# Side-chain replacements in a minibinder against HPr

The target was HPr, a small phosphocarrier protein of the bacterial sugar phosphotransferase system. Its site combined a largely nonpolar helical surface, an acidic strand and neighbouring loops.

Target sequence: MISRTVAIGSSVGLHARPASVLAEAVEESDVEVTIAFDGEEADAASLLEIMTLGAKHGDVVTLSTEDDSAGAVLDSLVELLSRDLDQE

Starting binder sequence: SEEVDRRIRELKEKARRDARELDPELAAFFLSLVERFARNVKRRAERSGEDLDDIFRYMMSTYGSMLEGMRKILEERAREERR

Co-folded model of the target and the binder:
Amino acid sequence: MISRTVAIGSSVGLHARPASVLAEAVEESDVEVTIAFDGEEADAASLLEIMTLGAKHGDVVTLSTEDDSAGAVLDSLVELLSRDLDQE
Amino acid sequence: SEEVDRRIRELKEKARRDARELDPELAAFFLSLVERFARNVKRRAERSGEDLDDIFRYMMSTYGSMLEGMRKILEERAREERR
Repeated sequence: MISRTVAIGSSVGLHARPASVLAEAVEESDVEVTIAFDGEEADAASLLEIMTLGAKHGDVVTLSTEDDSAGAVLDSLVELLSRDLDQE
Repeated sequence: SEEVDRRIRELKEKARRDARELDPELAAFFLSLVERFARNVKRRAERSGEDLDDIFRYMMSTYGSMLEGMRKILEERAREERR
């Protein structure tokens, strides 16, 4: 298992738009990724589960996968979540 | 706080009303998502120095997106059955 942490860049938190962008990227990677915050875990391919986490701007979340070869995928997701997607 | 608890209770009550437009399986799923979301919002409100108005605005916006997601699933099921 490998993991990365990232502070949420979206100014409105991890709601519909940034969650959708994350979920689509995970789906395209074909890697199973879990996103965790404050003791809760969500399937990172699930827009609806991601939104339940309640992470705000600046909260640190953890991305993890059992695919030890998927470090580049996690790195790309870290970069994605670090941006303020609501201003693009 | 009492204000946070009240707002969370109101959200859950609204969710039970809105779930009436969903079939029983989707309603159960939707209510479980709302329960998880409400728990996390309460934790955020209690742990952050964030303005409560901002938290509640975020809460209602995200709730709307969750409900819309349920409506889309229901519409897709209806389309497949009419095919």

The 83-residue binder faced this site with its second and third helices. All structures and binding effects described here were computed, and none was measured experimentally. Each trial altered the working design, meaning the best binder up to that point, and was compared with it.

## Trial 1: F to L at position 37

Binder F37, in the second helix, rested against target T52. Replacing it with leucine probably impaired binding. No reliable pose emerged, but the smaller side chain may have covered T52 less well.

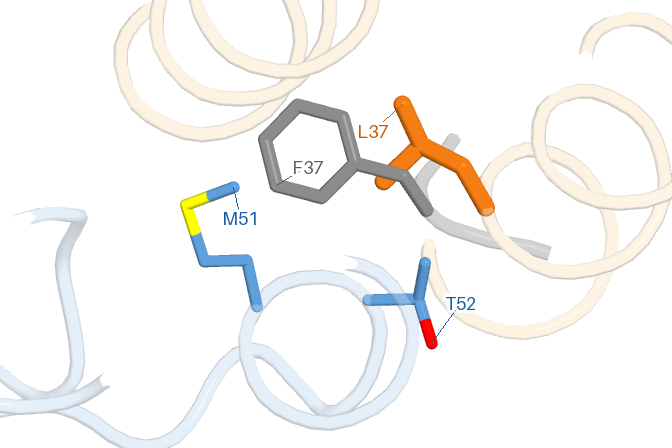
F to L at position 37 beside target M51 and T52, with the old side chain gray, the new one orange and target residues blue. In every panel, a dashed line is a polar contact in that particular model; the description keeps to bonds found in a majority of the models.

## Trial 2: L to I at position 11

Binder L11, in the first helix, had no consistent target contact. Computed binding was essentially unaltered with isoleucine, and leucine was retained. Isoleucine also stayed clear of the target, and salt bridges appearing elsewhere brought no evident benefit.

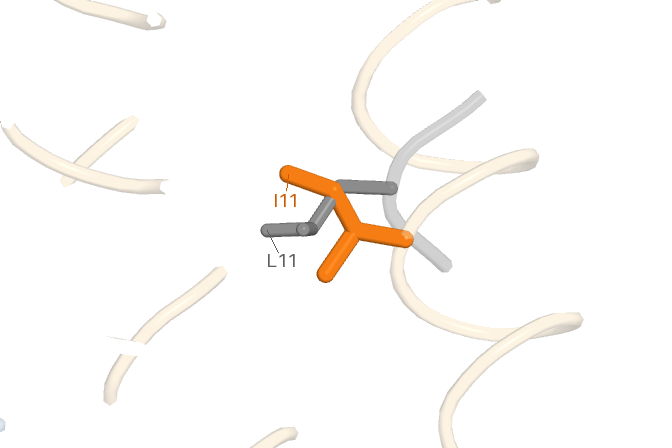
L to I at position 11, with no target residue near enough to draw.

## Trial 3: R to Q at position 36

Binder R36, in the second helix, hydrogen-bonded to the backbone of target E41. The prediction for glutamine was weaker binding than the working design. Its pose was uncertain, though a shorter, neutral side chain plausibly suited this acidic region less well.

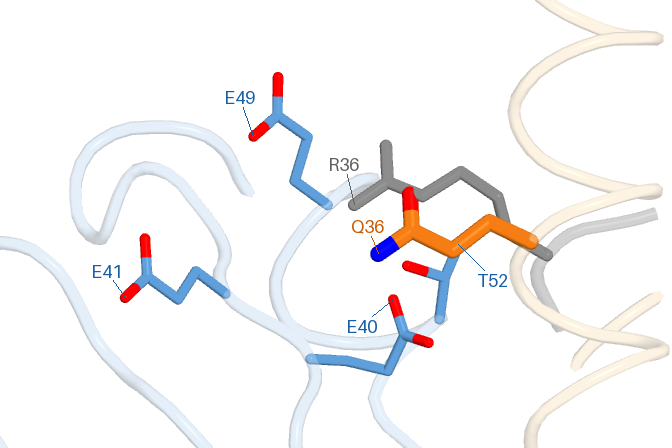
R to Q at position 36, with target E40, E41, E49 and T52.

## Trial 4: S to E at position 65

Binder S65, in the third helix, lay against target M51. With glutamate, the binder likely ranked above the working design, and the replacement was carried forward. E65 still touched M51 but also reached target A16 and hydrogen-bonded to its backbone. The longer side chain apparently brought an acceptor within reach of a backbone amide.

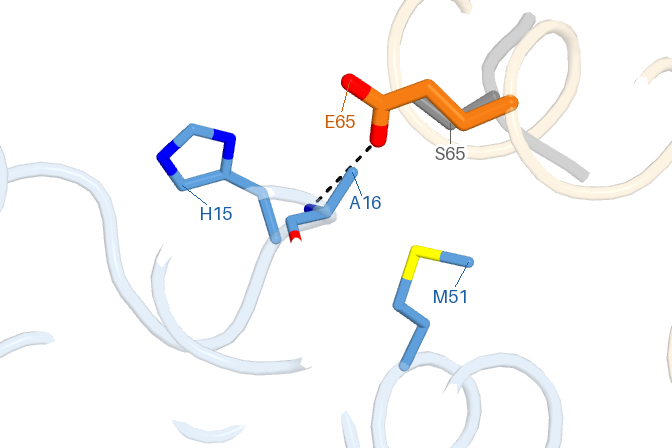
S to E at position 65, with target H15, A16 and M51.

## Trial 5: R to Y at position 44 and T to I at position 62

Binder R44, in the second helix, contacted target K56, while T62, in the third, contacted target M51. By the model's reckoning, the double variant was a far weaker binder. It had no dependable pose, and the effects of the two replacements could not be separated.

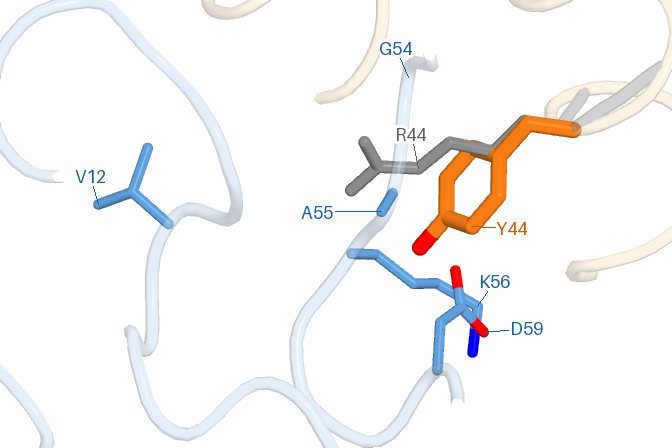
R to Y at position 44, overlaid on the earlier design's pose, with target V12, G54, A55, K56 and D59.

## Trial 6: R to K at position 43

Binder R43, in the second helix, formed a salt bridge with target D38. Lysine was predicted to improve binding and entered the working design. K43 paired with both target D38 and E40 and hydrogen-bonded to the D38 backbone, suggesting that its compact charged tip fitted these acids better. Binder E65 also gained a hydrogen bond to target H15.

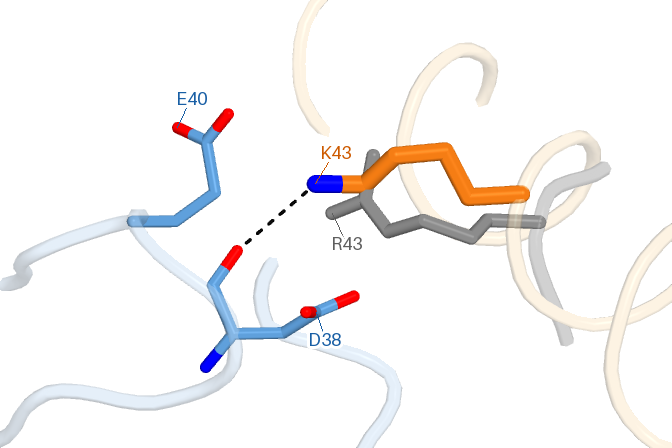
R to K at position 43, with target D38 and E40.

## Trial 7: L to H at position 33

Binder L33, in the second helix, nestled against target L48, E49 and T52. Much weaker binding was computed for histidine. The variant could not be placed reliably, but a polar ring presumably matched this largely nonpolar contact poorly.

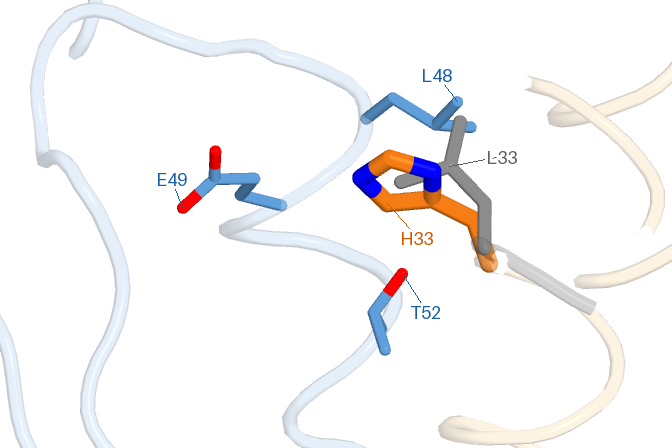
L to H at position 33, with target L48, E49 and T52.

## Trial 8: E to D at position 50

Binder E50, in a loop, leaned on target K56. For aspartate, the model called binding weakened. D50 only grazed K56. Since the charge was conserved, lost reach was the likely cause.

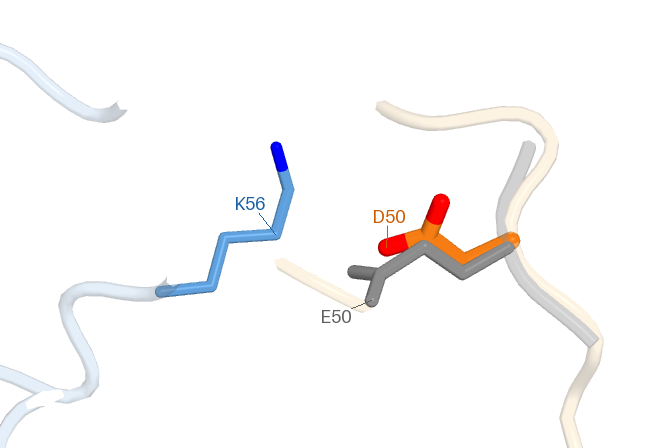
E to D at position 50, with target K56.

## Trial 9: G to E at position 69

Binder G69, in the third helix, scarcely reached target L48. With glutamate, the binder likely ranked above the working design, and the replacement was kept. E69 lay against target L47 and L48. Its methylene groups may have covered these leucines, and replacing glycine may also have steadied the helix.

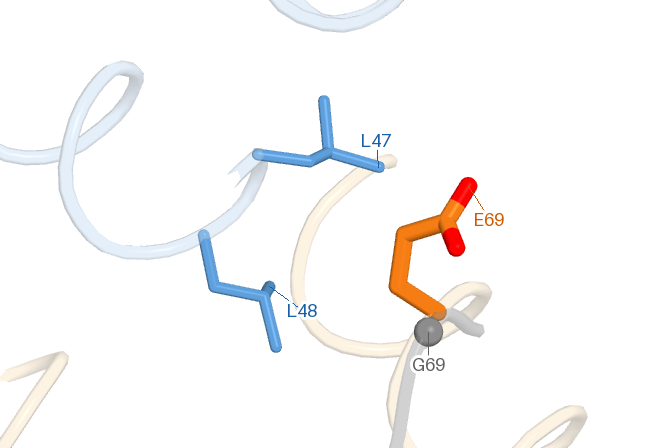
G to E at position 69, with target L47 and L48.

## Trial 10: R to P at position 36 and I to L at position 73

Binder R36 now bonded to the target's E41 backbone, paired with E49 and touched T52, while binder I73, in the third helix, brushed target L48. The model judged the double variant a far weaker binder. P36 hardly met T52, and L73 had no lasting contact. Losing arginine's interactions was a plausible cause, although this trial did not isolate it.

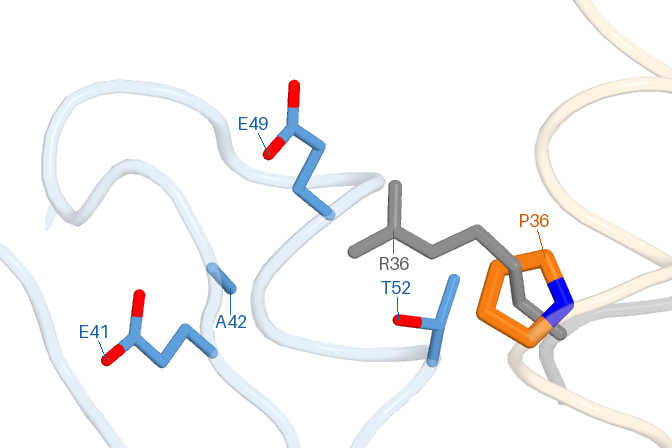
R to P at position 36, with target E41, A42, E49 and T52.

## Trial 11: N to H at position 40 and R to E at position 44

Binder N40, in the second helix, touched target E40 and L53 and hydrogen-bonded to the T52 backbone. Binder R44 bonded to the target's G54 backbone and contacted K56. Together, the replacements were predicted to impair binding severely. No trustworthy pose emerged. Histidine's bulk, the charge reversal or both might have been responsible.

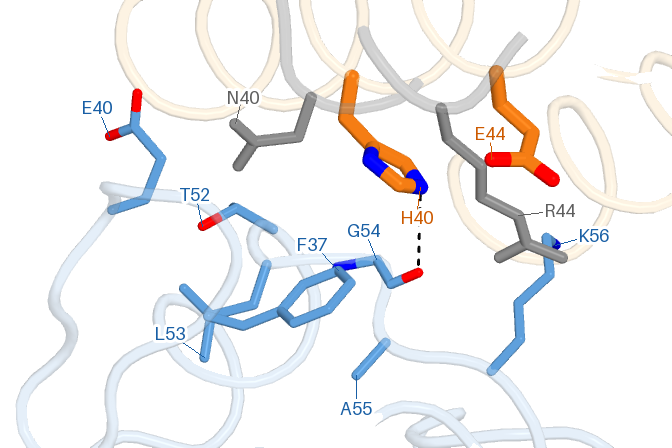
N to H at position 40 and R to E at position 44, with target residues including E40, T52, L53, G54 and K56.

## Trial 12: R to P at position 36

Proline alone replaced binder R36, which engaged target E41, E49 and T52. Computed binding was far weaker. P36 kept only a glancing contact with T52, and the large loss needed no change at position 73. Proline offers neither a charge nor a hydrogen-bond donor, and it probably strained the helix as well.

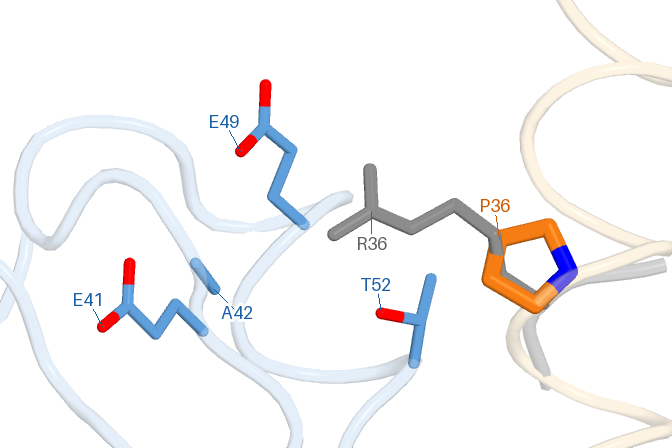
R to P at position 36, with target E41, A42, E49 and T52.

## Trial 13: F to Y at position 29 and V to M at position 41

In the binder's second helix, F29 touched target L48, while V41 had no regular target partner. The prediction for the pair was improved binding, and both were carried forward. Y29 skimmed target S46, L48 and E49, M41 just reached target G54, and binder Y58 gained contact with target V12. These contacts did not clearly explain the gain, and neither replacement could be credited alone.

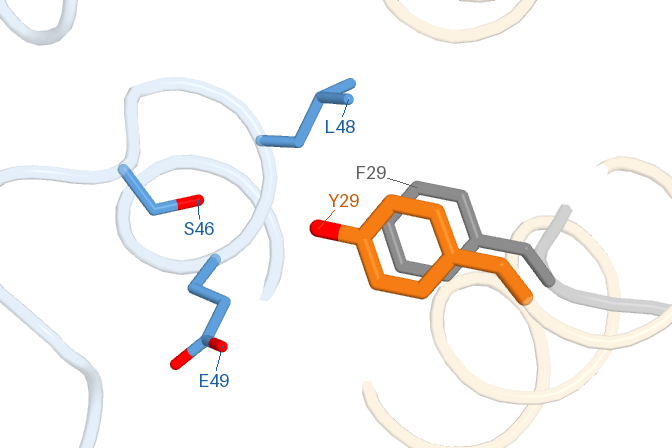
F to Y at position 29, with target S46, L48 and E49.

## Trial 14: R to Y at position 44

Tyrosine alone replaced binder R44, which bonded to the target's G54 backbone and lay along K56. The variant likely ranked far below the working design. Y44 still touched K56 but lacked the hydrogen bond, and binder L33 and R36 lost some packing. The rigid ring may have disturbed the seating of the second helix.

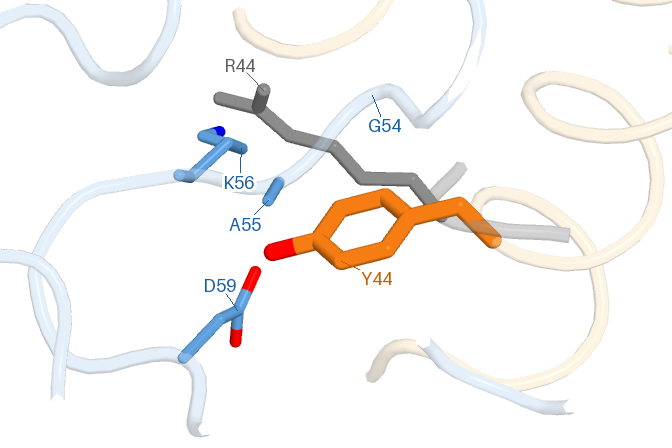
R to Y at position 44, with target G54, A55, K56 and D59.

## Trial 15: E to Q at position 69

Binder E69 covered target L47 and L48. By the model's reckoning, the glutamine variant was a much weaker binder. Q69 touched the same leucines, so local contacts did not explain the loss, although binder R36 and N40 lost packing against target T52 and L53, respectively. Given the similar shapes of the two side chains, the negative charge appeared to matter.

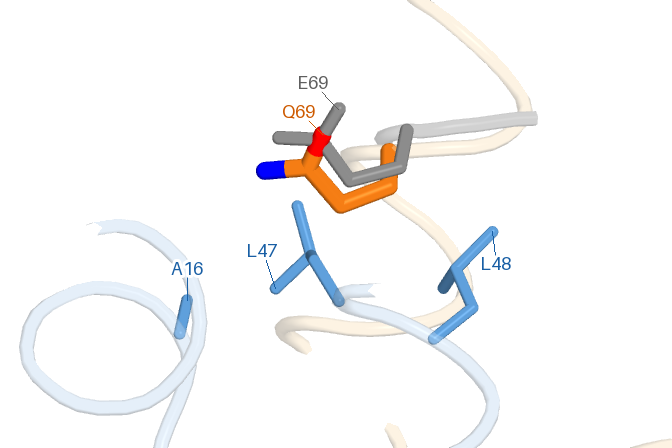
E to Q at position 69, with target A16, L47 and L48.

## Trial 16: K to L at position 43 and R to Q at position 44

Binder K43 engaged the target's D38 backbone and E40 side chain, while binder R44 met target G54 and K56. The paired replacements probably impaired binding greatly, according to the model. L43 made no persistent contact, whereas Q44 hydrogen-bonded to K56 and the G54 backbone. Removing two positive charges beside an acidic surface may have been costly, but each replacement's share was unresolved.

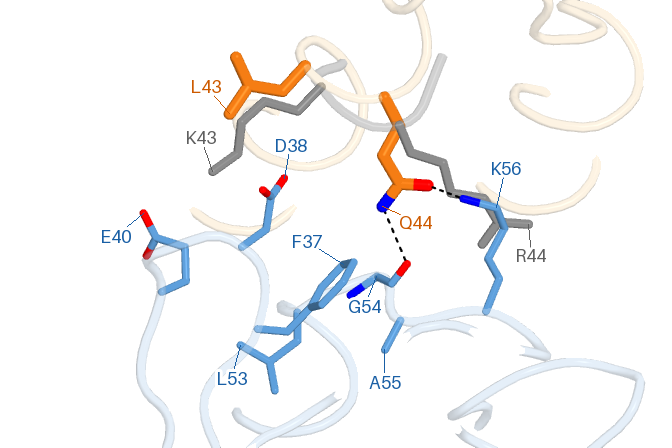
K to L at position 43 and R to Q at position 44, with target residues including D38, E40, G54 and K56.

## Trial 17: R to Y at position 36 and F to Y at position 37

Binder R36 and F37 both touched target T52, and R36 also engaged target E41 and E49. Far weaker binding was computed for the two tyrosines. Both still met T52, and Y36 hydrogen-bonded to target E40 and the E41 backbone, but the E49 salt bridge was gone. The lost charge or the added hydroxyl at position 37 could have contributed.

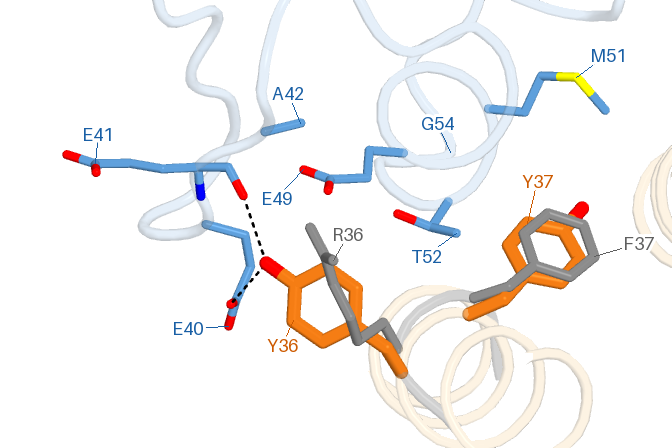
R to Y at position 36 and F to Y at position 37, with target residues including E40, E41, E49 and T52.

## The resulting design

The best design carried F to Y at position 29, V to M at 41, R to K at 43, S to E at 65 and G to E at 69. It ranked far above the start in predicted binding, and its interface was modelled with confidence.

Final binder sequence: SEEVDRRIRELKEKARRDARELDPELAAYFLSLVERFARNMKKRAERSGEDLDDIFRYMMSTYGEMLEEMRKILEERAREERR

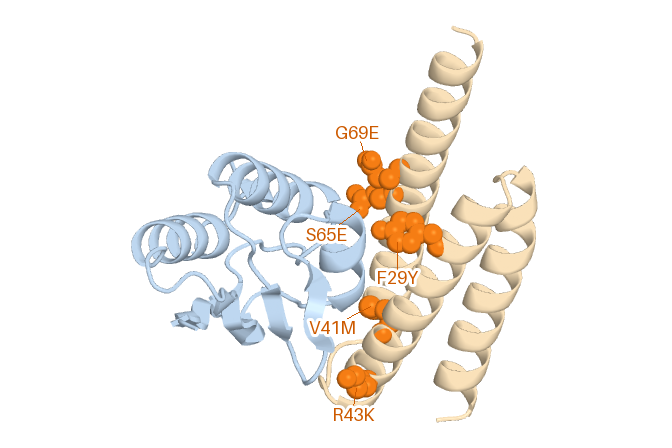
The final complex, with the target pale blue, the binder pale orange and side chains that differ from the start as orange spheres.

## What HPr wanted from a binder

The predictions favored nonpolar packing over target L48, M51 and T52, supplied by binder L33, F37, T62 and M66. Beside it, they favored positive side chains facing the target's acids: binder R36 at E49, and binder R39 and K43 at E40. Hydrogen bonds from binder R36, N40, K43 and R44 tied the second helix to the target backbone.

Glutamate was preferred at binder position 65, near target H15 and A16, at 69, over target L47 and L48, and at 50, beside target K56. Binder Y29 and M41 were supported only as a pair.

The predictions argued against histidine at binder position 33, glutamine or proline at 36, leucine at 37 and tyrosine at 44. Even conservative replacements, shortening E50 or neutralizing E69, weakened modelled binding, suggesting that this site was sensitive to both reach and charge.